# Mutations in a minibinder against a Bacteroidota Rieske domain-containing protein

The starting design was a 70-residue minibinder that laid two helices across the loops and strands of its target, a Rieske domain-containing protein from Bacteroidota. Structures and outcomes alike came from computing and comparing interfaces, and none was measured.

Target sequence: MKLSNFYLLLLIIFICNCSSNINDSRCNFLLNFDIYYEVNLNLPQYSDLNFISNSVYIPDVGNGGIIIVNSGTGFLAWDASDPNHEILPCSILNINGLEATSSCAQQNSYSLITGQSIGTVLNCALKAYRVESNGNVLIISSF

Starting design: SEEMKKALKEQIKANQEDIKELLKILLNLQKALKEGKNEEKTKKAIEEVINQAEIAAGYIEQYQEQIQNL

Predicted starting complex, target first:
């Protein structure tokens, strides 16, 4: 492969940075709520987020709540509802380290880093939320 | 079909980007381990990140084989 073709492939990957381009009709279980939530990292309930690989669950926002994780390169926020399942109490994902797993019979599991399914290839990745840092406050919002 | 090949190539690219991100996180976890921060939890996170990268690499191999068989 010629070196110039490699740079063109990298540019295509960069342009296809796809948080704004996800429009997969097969991923219709979750609703697109317009969310806004502030997290103060100095409060005890959120202080685990100051450590790499730690996460917190925030209930009653979006479809199944929000999972926030310190990835070491920044903060990531995911809807806690299984994107490949109808919304039920069992489909709220349970955090285990850097993975989140459904209690429903399918036991769908996801990476909290990439949002991709683990073990079984599934149609839908975790629903992502925007995270902005402002001092000690994280602002979580819909895209 | 050409539509199927395009979809598989997009999945390969997505998994390649995932592996790059996982490797950046791995380096930060290794630094945290050397600094003695939360040693046991950091070791567990390192193992999880390595496992997730191996899974993504396995998906790439699977998709490349599917392209060859089209």
């Amino acid at each position: 492969m010629k070196l110039s073709n490699f740079y063109l492939l990298l540019l295509i990957i960069f342009i296809c940075n796809c948080s704004s381009n996800i429009n997969d009709s097969r991923c219709n279980f979750l609703l697109n709520f317009d969310i806004y939530y502030e997290v103060n990292l100095n409060l005890p309930q959120y202080s685990d987020l100051n450590f790499i690989s730690n996460s917190v669950y925030i209930p009653d926002v979006g479809n199944g709540g929000i999972i926030i994780v310190n990835s070491g390169t920044g903060f990531l926020a995911w809807d806690a509802s299984d994107p490949n399942h109808e919304i039920l109490p069992c489909s709220i994902l349970n955090i285990n380290g850097l993975e989140a797993t459904s209690s429903c019979a399918q036991q769908n599991s996801y990476s909290l880093i990439t949002g991709q399914s683990i073990g079984t290839v599934l149609n839908c990745a975790l629903k992502a939320y925007r995270v902005e840092s402002n001092g000690n406050v994280l602002i979580i919002s819909s895209f | 079909s050409e539509e199927m090949k395009k979809a598989l190539k997009e999945q390969i690219k997505a998994n390649q980007e995932d592996i790059k991100e996982l490797l950046k996180i791995l380096l930060n976890l290794q630094k945290a381990l050397k600094e003695g921060k939360n040693e046991e939890k950091t070791k567990k996170a390192i193992e999880e990140v390595i496992n997730q990268a191996e899974i993504a690499a396995g998906y790439i191999e699977q998709y490349q084989e599917q392209i060859q068989n089209l």

On binder helix 1, Asn15 and Asp18 hydrogen-bonded to target Gln116, Glu21 to target Thr73, and Asn28 to the backbone of target Gly72. Binder Leu22, Ile25 and Leu29 formed a hydrophobic stripe over target Thr114, Ile113, Ser71 and Ile52. On helix 2, Lys41 bonded to target Asn54, while Glu48, Gln52 and Tyr59 all bonded to the backbone of target loops.

Each mutant was made from the template, meaning the best design so far, and compared with it.

## K13I/E48K

Binder Lys13 had no lasting contact with the target, whereas Glu48 lay against target Gly97 and hydrogen-bonded to the Leu98 backbone. The double mutant ranked far lower and could not be placed reliably on the target. Reversing the charge of an interface residue seemed the likelier cause, but neither mutation was tested alone.

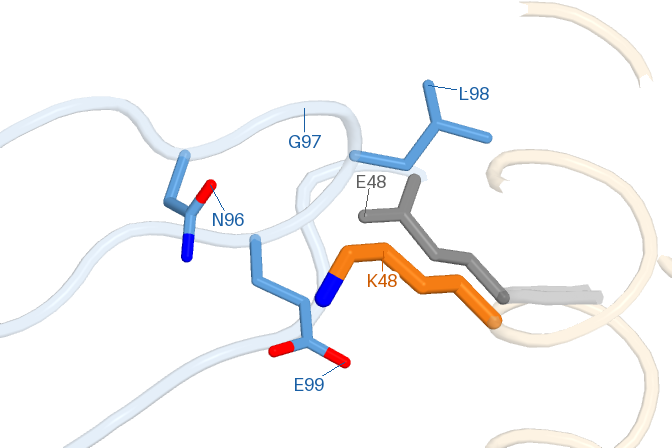
E48K beside target Asn96, Gly97, Leu98 and Glu99, with the old side chain in gray, the new one in orange and target residues in blue. Each close-up shows one of several predicted models, with close polar atoms joined by dashes; the text counts only contacts that most of the models share.

## I25N

Ile25, in the middle of the binder's hydrophobic stripe, touched target Ser71 and Ile113. With asparagine there, predicted affinity was much lower. No dependable binding mode emerged, perhaps because a polar amide is costly to bury beside a hydrophobic residue such as target Ile113.

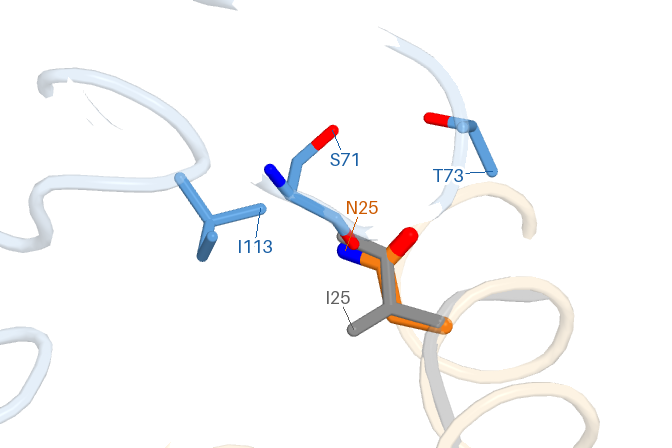
I25N laid onto the template's pose, near target Ser71, Thr73 and Ile113.

## Q52M

Binder Gln52 hydrogen-bonded to target Ser111 and the Leu98 backbone, and rested against Ser111 and Ile118. Methionine was predicted to be strongly deleterious, leaving the binder's position uncertain. Its flexible side chain cannot reproduce the amide's bonds and probably offered too little packing in exchange.

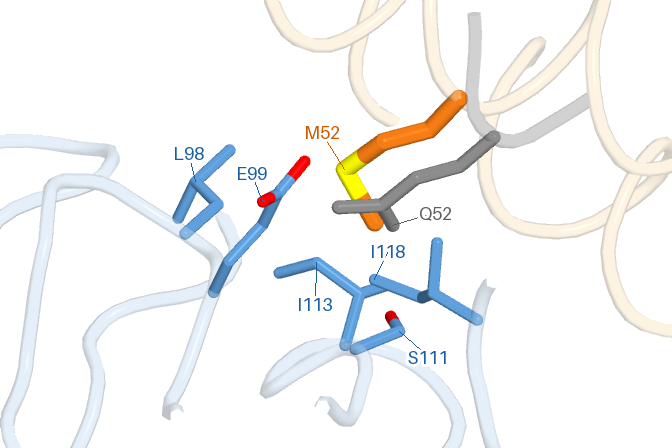
Q52M among target Leu98, Glu99, Ser111, Ile113 and Ile118.

## D18E

On helix 1, Asp18 sat against target Thr114 and bonded to Gln116. Lengthening it to glutamate was predicted to be highly damaging, and no convincing complex formed in the model. Since the charge was unchanged, the extra length may have been hard to accommodate beside this target loop.

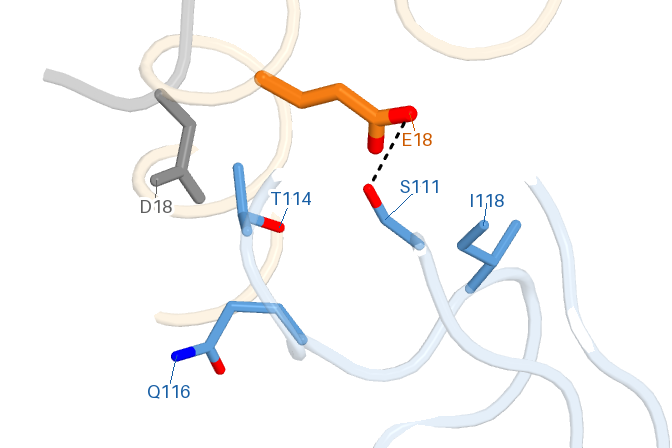
D18E with target Ser111, Thr114, Gln116 and Ile118.

## Y59W

Tyr59, on helix 2, leaned on target Val121 and bonded to the backbone of Ser117 and Gly119. The tryptophan mutant ranked lower. Trp59 still met target Val121 but made neither bond, and binder Asp18 lost its bond to target Gln116. The larger ring apparently added nothing to offset these losses.

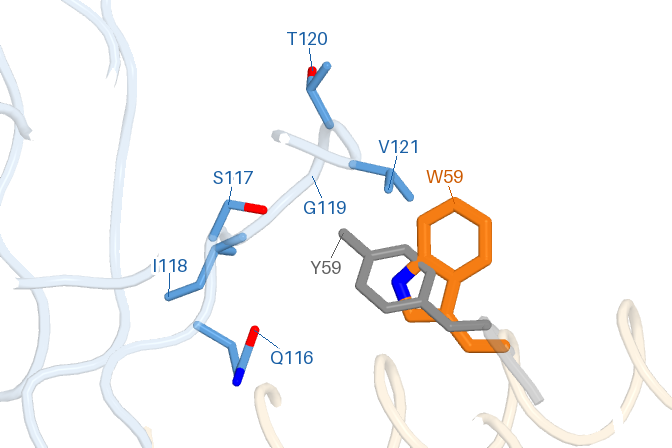
Y59W beside the target stretch from Gln116 to Val121.

## I25A

This mutation trimmed binder Ile25, which contacted target Ser71 and Ile113, to a methyl group. Predicted affinity was higher, and the mutant became the template.

The binder shifted, bringing Ala25 against target Gly72. Binder Gln11 and Ala14 reached target Val121 and Gln116 respectively, and Asp18 switched its hydrogen bond from target Gln116 to Ser111. Binder Leu22 left target Thr114, and Glu48 lost its bond to target Leu98. A small nonpolar residue probably let the helices settle more comfortably, without the burial cost of asparagine.

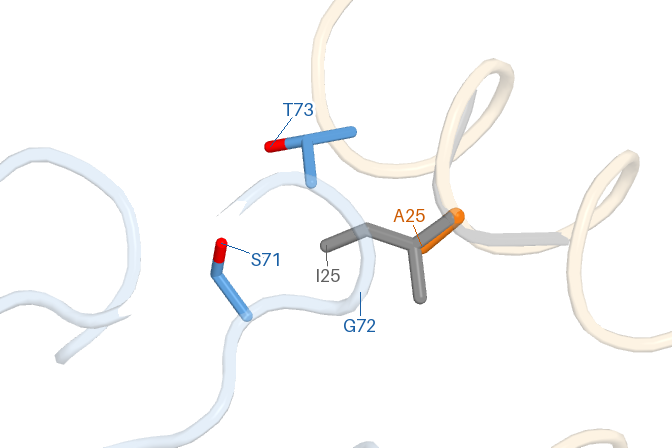
I25A near target Ser71, Gly72 and Thr73, with the old binder laid onto the new pose.

## Y59N

In the shifted template, binder Tyr59 lay on target Ile118 and Gly119. Asparagine was predicted to be severely deleterious and gave no trustworthy placement. A short polar side chain presumably could not supply the nonpolar contact that held this end of helix 2.

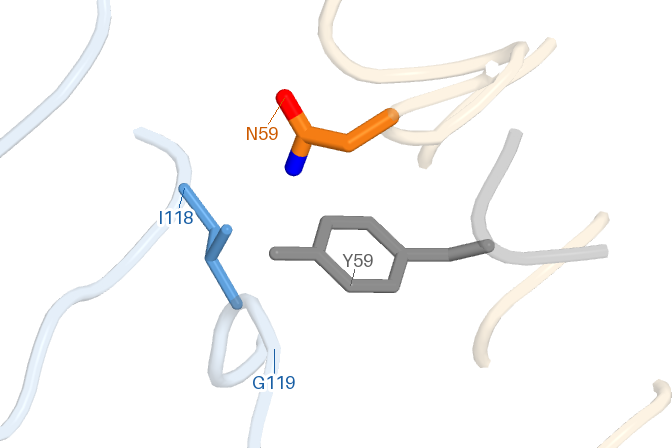
Y59N superposed on the template's pose, beside target Ile118 and Gly119.

## A32Q

Ala32, near the end of helix 1, made no consistent contact with the target. Glutamine was predicted to be advantageous and was carried forward alongside I25A.

Gln32 lay against target Ile52 and hydrogen-bonded to its backbone. The pose moved again, so that binder Leu22, Asn28 and Lys37 met target Thr114, Gly72 and Phe51 respectively, while the recently gained contacts of binder Gln11, Ala14 and Asp18 disappeared. The longer side chain likely anchored this end of the binder to a loop that alanine could not reach.

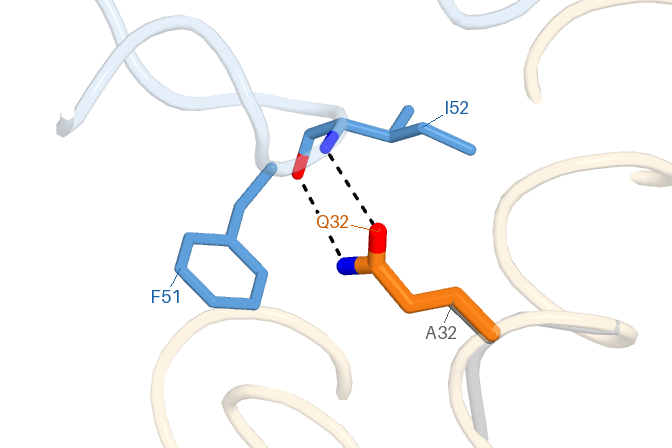
A32Q next to target Phe51 and Ile52, with the old binder overlaid on the new pose.

## A25Y

Binder Ala25 now rested on target Ile113. Tyrosine in its place ranked far lower. Tyr25 touched target Ile52, Ser71, Leu98 and Ile113 and bonded to the backbone of Ser53 and Asn70, but the binder was displaced and its Lys24 left target Thr73. Despite its own contacts, the bulky ring probably kept helix 1 from seating properly.

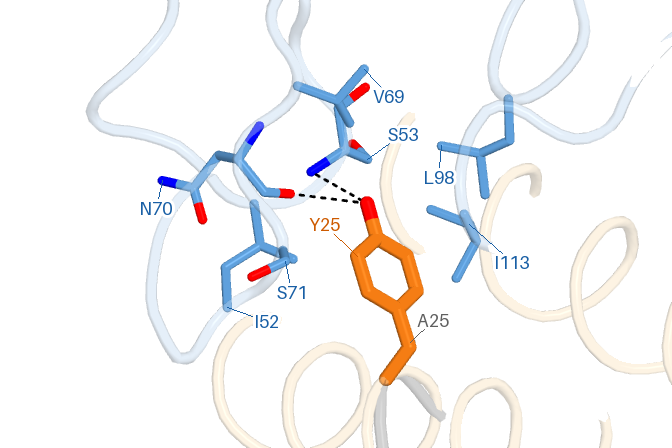
A25Y among target Ile52, Ser53, Asn70, Ser71, Leu98 and Ile113, with the old binder laid onto the new pose.

## E48T/Q52F

In this template, binder Glu48 touched target Gly97 and bonded to the Leu98 backbone, close to the like-charged Glu99. Binder Gln52 bridged target Leu98 and Ser111 by hydrogen bonds. The pair of mutations was predicted to be neutral and was not kept.

Thr48 only grazed the target, Phe52 spread over target Leu98, Glu99, Ser111 and Ile118, and binder Glu21 gained a bond to target Thr73. Aromatic packing and relief of charge repulsion may have balanced the lost bonds.

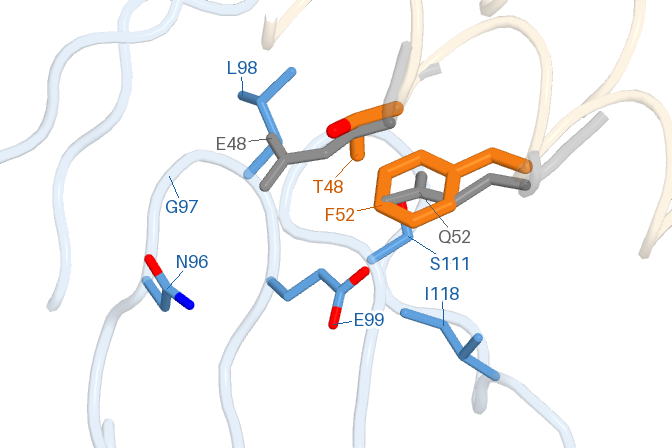
E48T/Q52F with target Asn96 to Glu99, Ser111 and Ile118.

## A45Q

Ala45, on helix 2, sat against target Leu98. Predicted affinity fell sharply with glutamine, and the binder found no well-defined position. The helix likely ran too close to the target here to admit a longer, polar side chain.

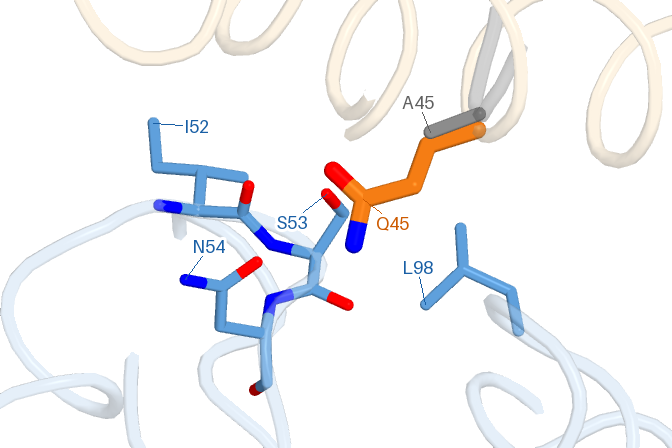
A45Q laid onto the template's pose, near target Ile52, Ser53, Asn54 and Leu98.

## E21G/K41D

Binder Glu21 only brushed target Ile113, and binder Lys41 was in equally slight contact with target Ser53 and Asn54. Replacing both was predicted to be very damaging.

Gly21 scarcely reached target Thr73, and Asp41 had no stable partner. Binder Lys24, Asn38 and Glu48 lost contacts with target Thr73, Asn54 and Gly97 respectively. Glycine may have loosened helix 1, or the charge reversal may have disturbed the region around target Asn54; the two effects could not be separated.

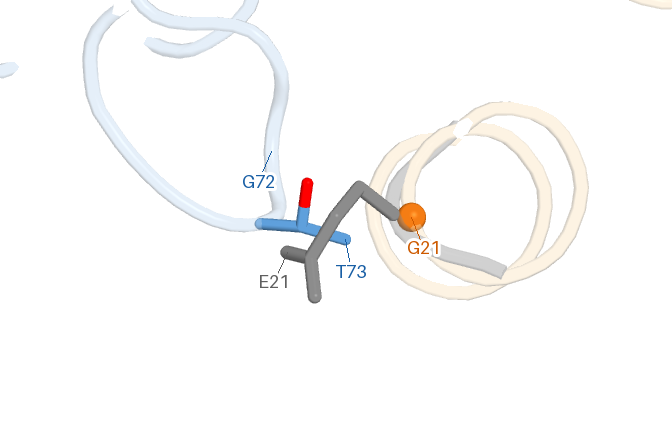
E21G near target Gly72 and Thr73, with the old binder superposed on the new pose.

## E48Q/Y59L

Binder Glu48 bonded to the backbone of target Leu98 while lying near the acidic Glu99. Binder Tyr59 bonded to the backbone of target Gly119 and touched Val121. Together the mutations were predicted to be beneficial, and both entered the template.

Gln48 hydrogen-bonded to the backbone of target Asn96 and Leu98 and lay against Glu99, while Leu59 preserved the contact with target Val121. The neutral amide plausibly removed repulsion and added a hydrogen-bond donor, with leucine supplying enough hydrophobic surface. Neither mutation could be credited alone.

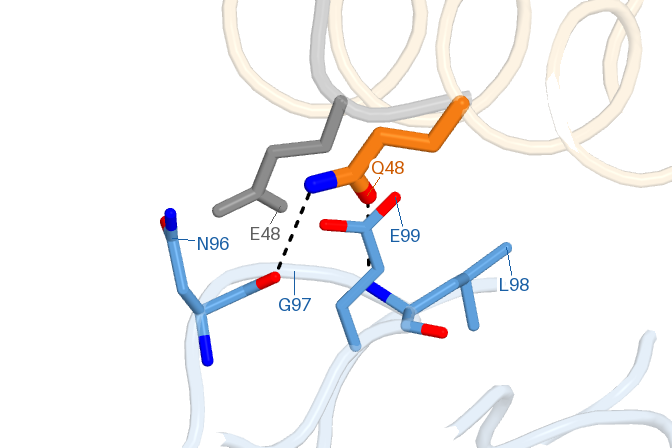
E48Q beside target Asn96, Gly97, Leu98 and Glu99.

## N38Q/Q52F

Asn38, in the binder's connecting loop, touched target Phe51 and bonded to Asn54, and binder Gln52 still bonded to target Leu98 and Ser111. This mutant ranked about level with the template, which stayed unchanged.

Gln38 reproduced the asparagine's contacts, and Phe52 again covered target Leu98, Glu99, Ser111 and Ile118. Binder Glu21 gained a bond to target Thr73 and Gln48 settled against target Leu98, but Ala25 left target Ile113. Broad packing seemed once more to substitute for hydrogen bonds.

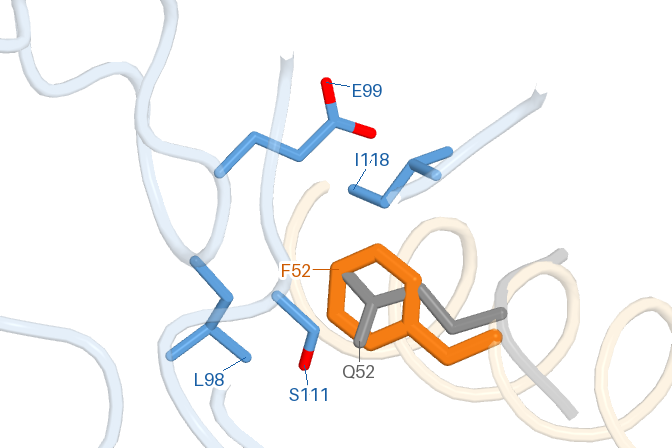
Q52F with target Leu98, Glu99, Ser111 and Ile118.

## N51K

Asn51, on helix 2, had no regular partner on the target. Lysine left predicted affinity essentially unchanged and was not adopted. Lys51 formed a salt bridge with target Glu99, while binder Ala25 lost touch with target Ile113. Surface salt bridges often gain little over the same charges in water, which may have applied here.

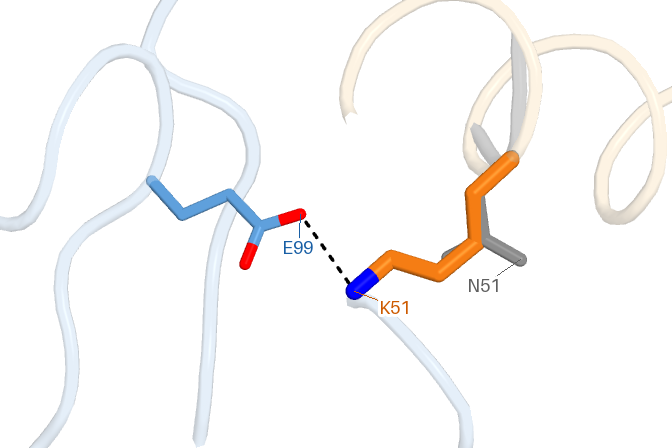
N51K and target Glu99.

## D18S/K24N

On helix 1, Asp18 contacted target Thr114 and Lys24 contacted target Thr73. The two mutations were predicted to be tolerated, without a gain, so the template was retained. Ser18 kept the contact with target Thr114, whereas Asn24 only skimmed Thr73. Neither original charge appeared essential.

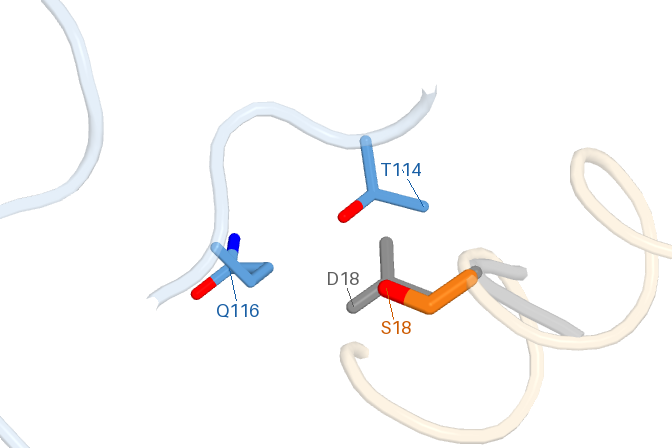
D18S from the double mutant, beside target Thr114 and Gln116.

## D18S

Here binder Asp18, resting on target Thr114, was replaced alone. The change was predicted to be neutral and was not carried forward. Ser18 made the same contact, suggesting that a compact side chain sufficed and that K24N had also mattered little in the previous mutant.

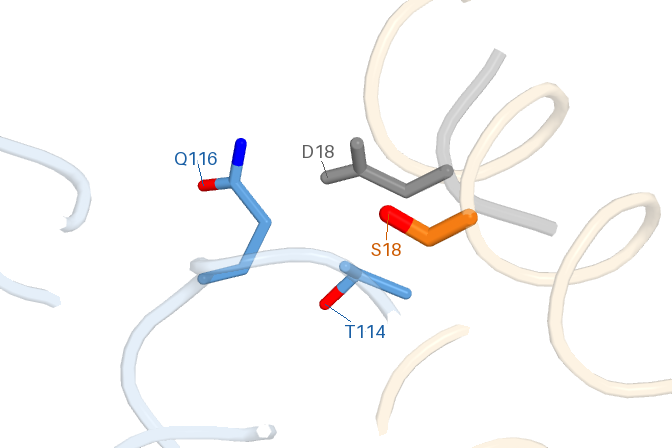
D18S alone, beside target Thr114 and Gln116.

## D18H/Q32R

Binder Asp18 lay on target Thr114, and binder Gln32 held target Ile52 through packing and a backbone hydrogen bond. The mutant ranked far below the template.

His18 touched target Thr114 and Gln116, and Arg32 lay across target Phe51 and Ile52 without the backbone bond. Binder Lys37 and Asn38 came away from target Phe51, and binder Lys41 replaced Asn38 as the partner of target Asn54. Arginine may have pushed the binder's loop aside, or histidine may have been too large, as glutamate seemed to be.

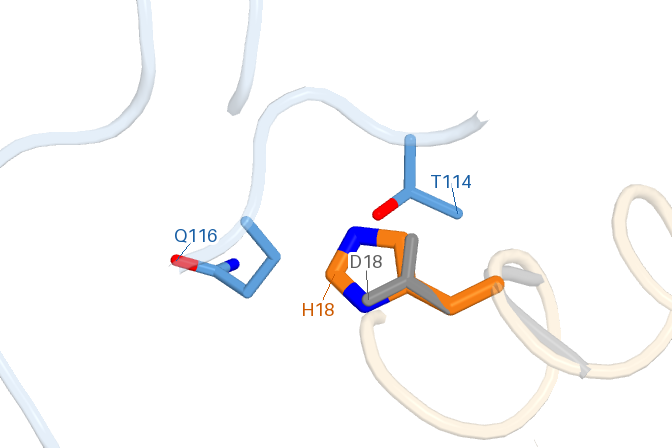
D18H near target Thr114 and Gln116, with the old binder laid onto the new pose.

## The final design: I25A/A32Q/E48Q/Y59L

The best design was the template established by E48Q/Y59L. It ranked far higher than the starting design, and its interface was predicted with confidence.

Final sequence: SEEMKKALKEQIKANQEDIKELLKALLNLQKQLKEGKNEEKTKKAIEQVINQAEIAAGLIEQYQEQIQNL

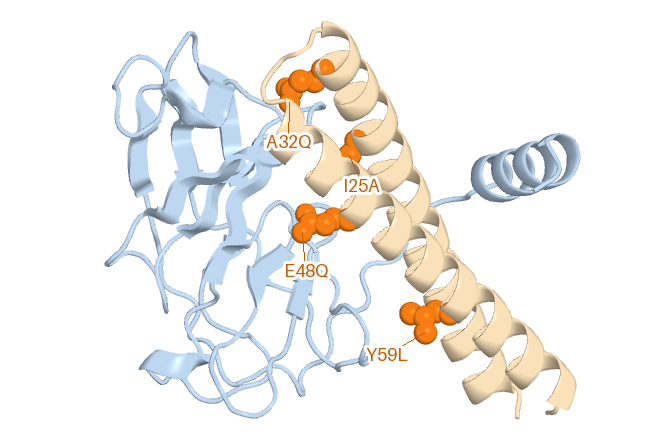
The whole final complex, with the target in pale blue, the binder in pale orange and the side chains changed by I25A/A32Q/E48Q/Y59L as orange spheres.

## What this target wants from a binder

The predictions favored a close-fitting nonpolar core, with binder Leu22 and Leu29 on target Ile113 and Ile52, and alanines at binder positions 25 and 45 facing target Ile113 and Leu98. Binder position 59 did best with a hydrophobic residue such as leucine or tyrosine near target Val121; tryptophan ranked lower and asparagine far lower.

Around that core, they favored neutral amides that reached the target backbone: binder Gln32 to target Ile52, Gln48 to target Asn96 and Leu98, and Gln52 to target Leu98, with a further bond to Ser111. Phenylalanine at binder position 52 was tolerated in double mutants, but methionine alone was not. Binder position 18 suited a short residue, aspartate or serine, and the connecting loop appeared best left against target Phe51 and Asn54.

The predictions disfavored polar or much larger replacements at binder positions 25 and 45, and extra length at 18. Paired mutations also cast doubt on glycine at 21, arginine at 32, aspartate at 41 and either charge at 48. Added contacts alone did not ensure higher predicted affinity, and seemed useful only when the rest of the binder could still sit well on the target.